Designing a minibinder against TonB

The target is the protein TonB from Piscirickettsiaceae.

Target sequence: MAEQINAEALYINKLAHYLATLAQNHYPKRAKRRHQQGEVTLQFTLHPDGYISNLSIVKPAHFESLNEATLNIIRHTMAYQYTPFPKEMRQKPKTIQVPIEYILR

Starting minibinder: MPDYYEFLLKKGKNKTIYIKIKKIGDDKYEKITYFLLKSDDDDDDEEISIGVGIRLDITKEEAEELVKSLER

A model of the two together, with the target as the first chain:
Amino acid sequence: MAEQINAEALYINKLAHYLATLAQNHYPKRAKRRHQQGEVTLQFTLHPDGYISNLSIVKPAHFESLNEATLNIIRHTMAYQYTPFPKEMRQKPKTIQVPIEYILR
Amino acid sequence: MPDYYEFLLKKGKNKTIYIKIKKIGDDKYEKITYFLLKSDDDDDDEEISIGVGIRLDITKEEAEELVKSLER
């Protein structure tokens, strides 16, 4: 139990960091220039082999450029693939909700 | 067990990580891992930050084990 919980926490932390890095690198130029900020909440299912399925937006941002950029992180940049679950982690698909917030100073 | 926990895992110059655990039912808890990433701009006139939360539901037993691990 504890080993599985710790392995899951580490896996989720790494995923959050990776998504933040990708979103930072793919913040649309025109959105930045126009000072457009917002939050896009995705939902998708992580599979033990790293495959991602059932991608959808459950809460869109006001600006469509942010919505499209965020979907394209999963669809194109990641191509529906992340790292496989470590063996210590429970080997069952996980559906998660992922709010991604784009913030300018 | 309390209905709400918040644990600061890391607070650095450009990275902040915390976990929130909230009771949402008798054997159902919501875990949110939140990651804030700030840009380290050296010649850009605009700084960006990205916040990523990852929310999933966990059982009471899973929440108890996670809290025990994080309190140590």

Every structure and every effect on binding described here is computed, not measured.

The first variant is K31R/Y34Q/I54R/R55M. Binder K31 grazes target E8 and A9, Y34 hydrogen-bonds to E101, I54 nestles among I12, L15, A16, I96 and V98, and R55 pairs its backbone with Q97. Is this variant predicted to bind better than the starting design?

Result: No, far worse, and no reliable complex emerges. Forcing charged arginine into the hydrophobic pocket around binder position 54 is a plausible cause.

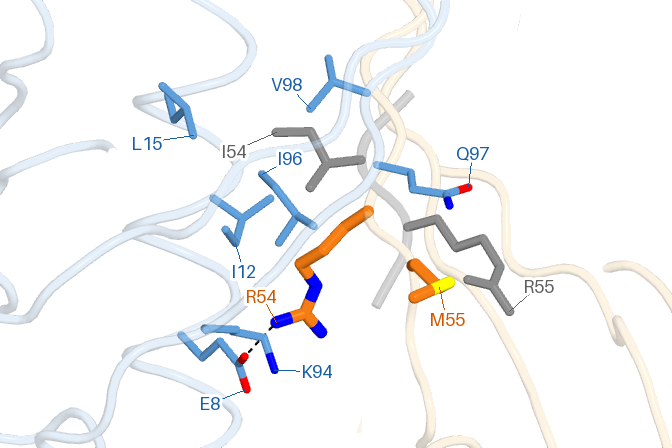
I54R and R55M are shown near target I12, L15, Q97 and V98, with old side chains gray, new ones orange and target residues blue. Dashes in these pictures mark polar contacts in a single prediction; the text counts only contacts that most of the models share.

Binder K15 lightly brushes target H17, while S49 lies against target I103 and pairs backbones with it. Would K15E/S49E change predicted binding?

Result: Yes, it strengthens it, and this variant becomes the current lead. The contacts stay the same, but the added negative charge may suit nearby target R105.

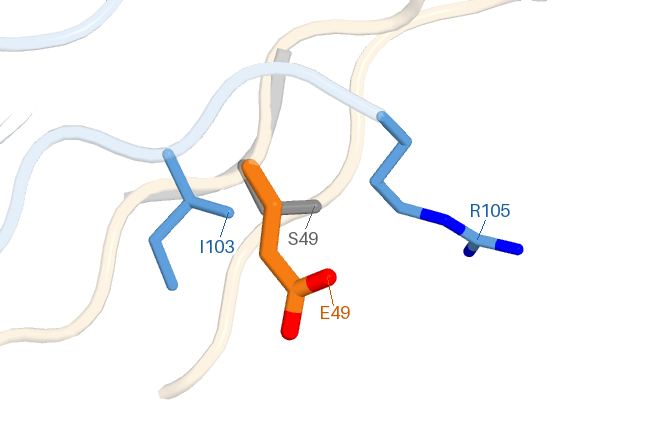
S49E is shown with target I103 and R105.

Binder E46 hydrogen-bonds to target H35, and I50 fits among target A20, A23, Q24 and Y102. Does E46D/I50F raise, lower or preserve predicted binding?

Result: It lowers it sharply. D46 loses the hydrogen bond, and F50 trades target A20 for Y27. The ring may be too bulky, since binder T33 and L37 also lose contacts.

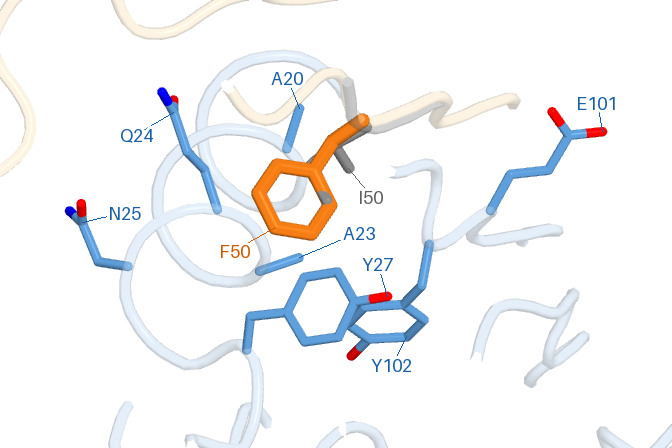
I50F is shown with target A20, A23, Q24, Y27 and Y102.

Binder T33 rests on target I12 and N13, while R55 holds target Q97 through both backbone and side chain. What is the call on T33E/R55L: keep, cut or indifferent?

Result: Cut; predicted binding worsens greatly. E33 hydrogen-bonds to target N13 but leaves I12, and L55 reaches P99 but gives up the side-chain hydrogen bond to Q97. A charge beside hydrophobic I12 may be costly.

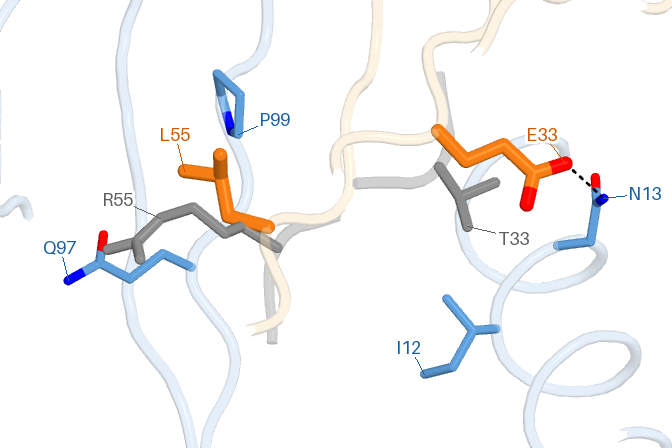
T33E and R55L are shown with target I12, N13, Q97 and P99.

E46A/E49L replaces the binder glutamates that meet target H35 and I103, respectively. Is it expected to compromise binding?

Result: Yes, predicted binding is weaker. A46 touches target L104 instead of H35, while L49 keeps the backbone pairing. Losing the hydrogen bond, or the negative charge near target R105, could be responsible.

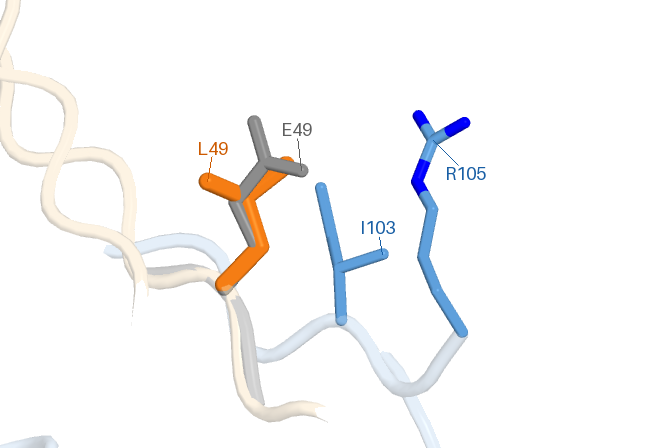
E49L is shown with target I103 and R105.

Binder E15 skims target H17, T33 meets I12 and N13, V52 sits among A16, L19, A20 and I100, and E62 touches I5. With E15R/T33D/V52I/E62Q, does the modelled binder become less sticky?

Result: Yes, much less. D33 and Q62 lose their hold. I52 adds target V98, but binder I54 slips from L15 and I96, suggesting that the larger side chain crowds its neighbour.

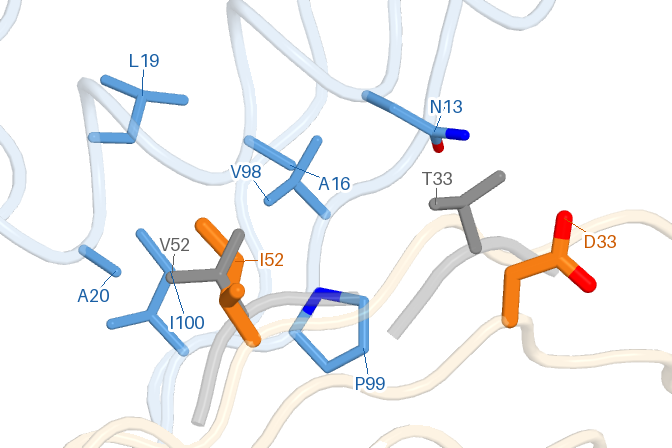
V52I and T33D are shown with target N13, A16, L19, A20, V98 and I100.

Binder K31 is loosely beside target E8 and A9, E46 bonds to H35, E49 pairs with I103, and L66 leans on I5. Is K31N/E46M/E49Q/L66P predicted to be the better binder?

Result: No, far worse. M46 loses the bond to target H35, and N31 and P66 make no lasting contact, although Q49 hydrogen-bonds to R105. Proline probably disrupts the binder's helix, but the replacements cannot be separated.

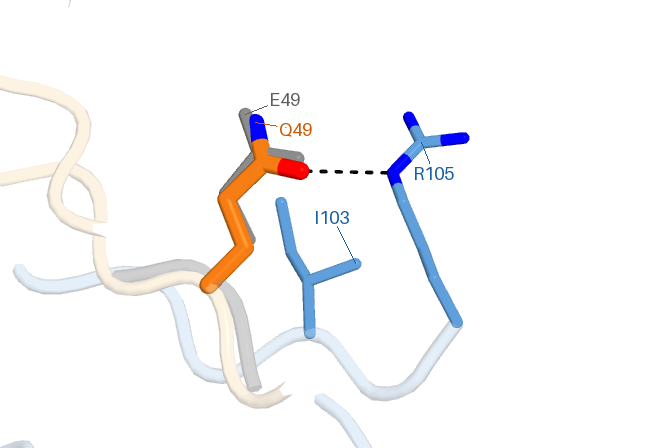
E49Q is shown with target I103 and R105.

Binder L9, E15 and K38 only graze target N13, H17 and Q24, respectively, while I54 fills its hydrophobic pocket. Would L9I/E15L/K38F/I54M bind any differently from the current lead?

Result: Yes, much more weakly in the prediction. F38 reaches target R105, but M54 loses I96. Flexible methionine may fit the pocket less snugly than branched isoleucine.

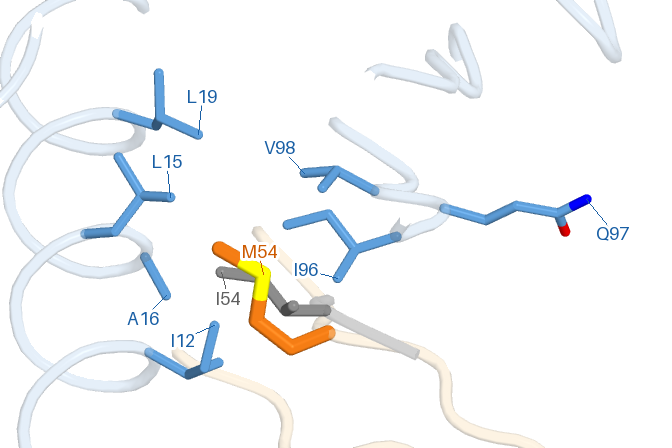
I54M is shown with target I12, L15, A16, I96 and V98.

On the binder's helix, E65 lies against target M1, A2 and I5, and S69 hydrogen-bonds to N6. Does E65K/S69A raise, lower or preserve computed binding?

Result: It lowers it greatly. K65 keeps only a faint touch, and A69 lacks the hydroxyl that bonded to target N6. These contacts likely anchor the start of the target's helix.

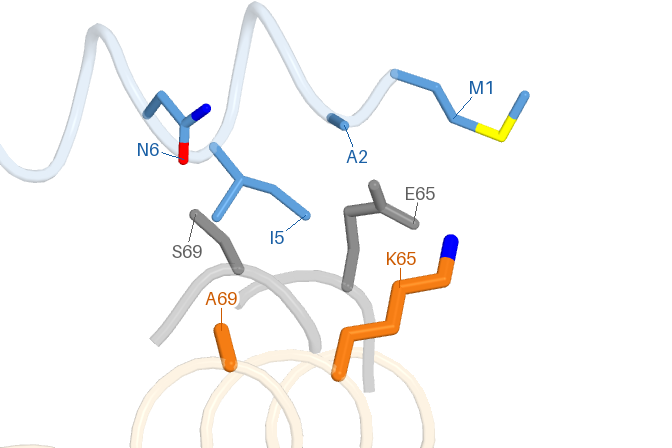
E65K and S69A are shown with target M1, A2, I5 and N6.

E49Y/I54Y puts aromatic rings in place of the binder's glutamate beside target I103 and its isoleucine between target I12 and V98. Keep, cut or indifferent?

Result: Cut; predicted binding falls steeply. Y49 adds contact with target R105. Y54 hydrogen-bonds to N13 but abandons L15, A16, I96 and V98, apparently too large for the pocket.

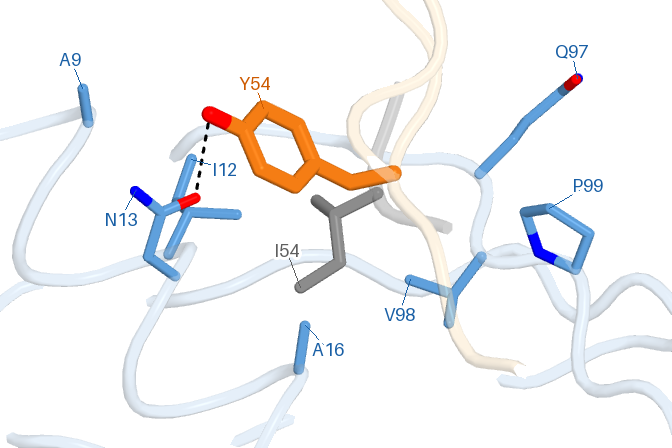
I54Y is shown with target I12, N13, A16 and V98.

Binder F35 covers target A16 and H17, and L66 touches target I5. Does F35I/L66H compromise predicted binding?

Result: No, it is about the same, and the current lead stays. Both new side chains keep the old partners, suggesting that neither site needs its exact original shape.

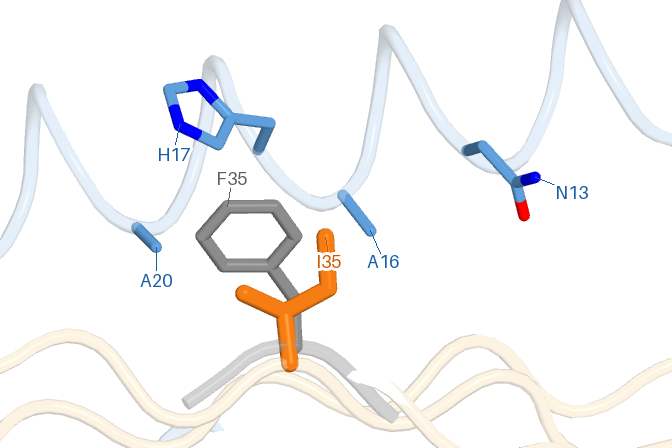
F35I is shown with target A16 and H17.

Binder E15 brushes target H17, E46 bonds to H35, R55 grips Q97, and L56 just reaches E8 and I96. Is E15Q/E46D/R55D/L56M expected to make the binder less sticky?

Result: No, about equally sticky, so it is not carried forward. D46 still bonds to target H35, and D55 keeps only the backbone pairing. M56 settles against target E8, I12 and I96, perhaps offsetting the loss of arginine.

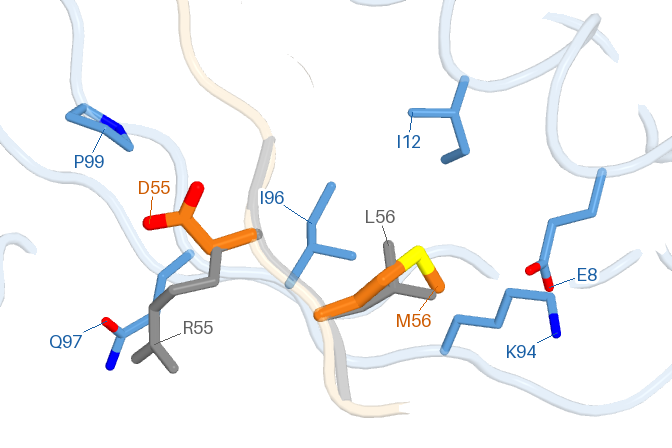
R55D and L56M are shown with target E8, I12, I96 and Q97.

Binder F35 covers target A16 and H17, E47 and E49 pair backbones with R105 and I103, and I54 occupies the pocket. Is F35G/E47G/E49Q/I54V predicted to bind better?

Result: No, far worse. The pairing survives, but G35 loses contact and V54 retains only target I12 and I96. Valine probably underfills the pocket, and the glycines may loosen the binder's strands.

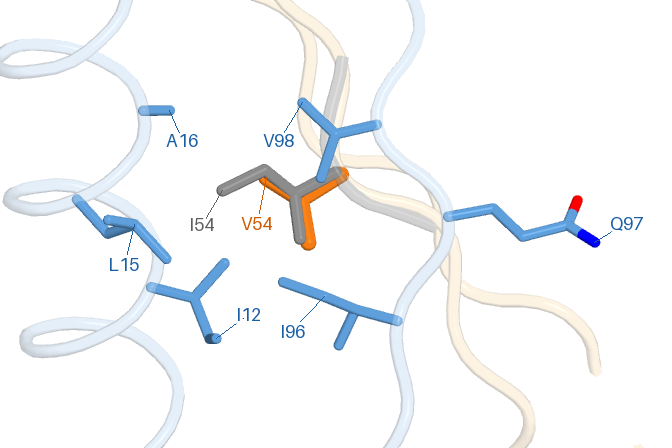
I54V is shown with target I12, L15, A16, I96 and V98.

E46D/E49Y changes the binder's hydrogen-bond partner for target H35 and its glutamate alongside target I103. Would predicted binding differ from the current lead's?

Result: Yes, it is much weaker. D46 keeps its bond, and Y49 lies against target I103 and R105. Since E46D was tolerated in another variant, trading charge for a ring at position 49 is the likelier cause.

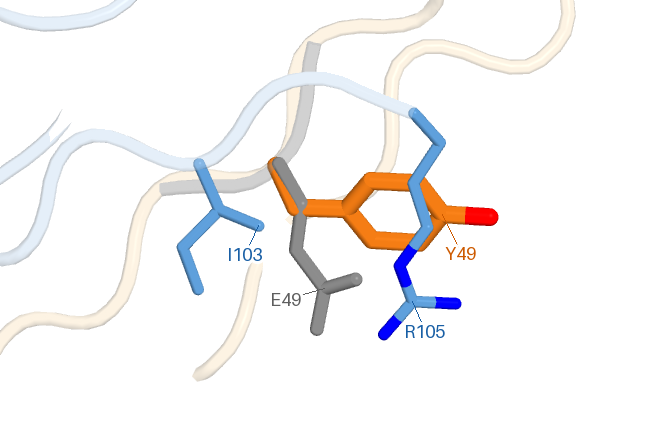
E49Y is shown with target I103 and R105.

Binder F35 contacts target A16 and H17, E46 bonds to H35, G51 pairs with E101, and I58 has no steady partner. Does F35A/E46D/G51L/I58Y raise, lower or preserve predicted binding?

Result: It raises it, making this the current lead. Y58 lies against target E8 and hydrogen-bonds to it, L51 keeps the pairing, and D46 makes only slight contacts. A35 retains target A16 while binder E15 and I17 engage H17, and binder D44 forms a salt bridge with target K32. These new contacts may help, as may leucine's greater liking for strands than glycine's, though no replacement can be credited alone.

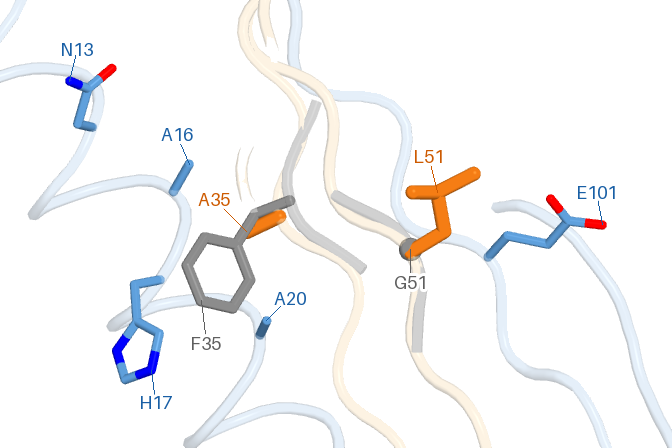
F35A and G51L are shown with target A16, H17 and E101.

Binder I54 still fills its pocket, and L56 now rests on target I12 and I96. What is the call on I54T/L56I: keep, cut or indifferent?

Result: Cut; computed binding worsens greatly. I56 adds target K94, but T54 loses L15 and I96. Threonine is probably too small and polar for this site.

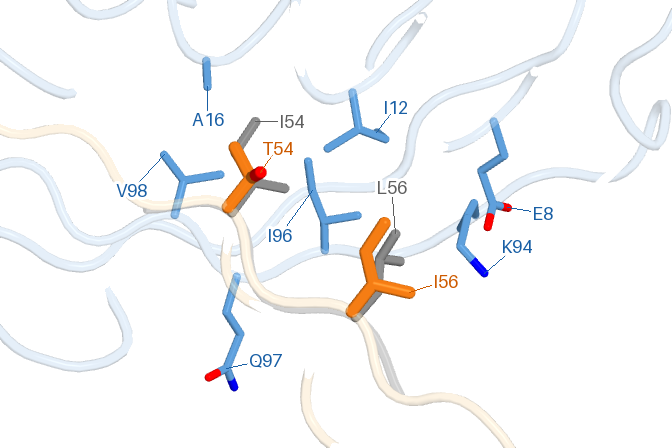
I54T and L56I are shown with target I12, A16, K94, I96 and V98.

The best design overall carries K15E/F35A/E46D/S49E/G51L/I58Y and is predicted to bind better than the starting design.

Final sequence: MPDYYEFLLKKGKNETIYIKIKKIGDDKYEKITYALLKSDDDDDDDEIEILVGIRLDYTKEEAEELVKSLER

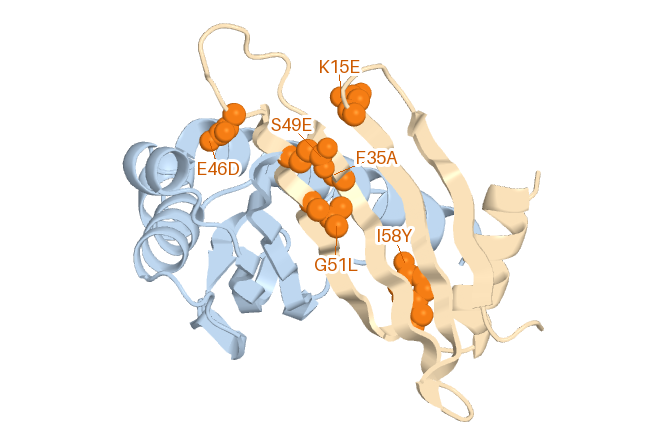
The final complex is shown with the target pale blue, the binder pale orange and the changed side chains as orange spheres.

The predictions favor a binder strand, positions 47 to 55, that pairs its backbone with the target from R105 to Q97 and lays hydrophobic side chains against the target's helix. They favor isoleucine at 50, valine at 52 and especially isoleucine at 54, where every variant with a replacement fares far worse. Glutamate is preferred at 49, and in the final model it forms a salt bridge with target R105.

Around this core, the predictions favor keeping binder T33 against target I12 and N13, and binder E65 and S69 at the start of the target's helix. Binder Y58 beside target E8 is a promising addition, and position 35 accepts hydrophobic side chains of several sizes. They disfavor aromatic rings at binder positions 49, 50 and 54, acids at 33, and probably new glycines in the strands or proline in the helix.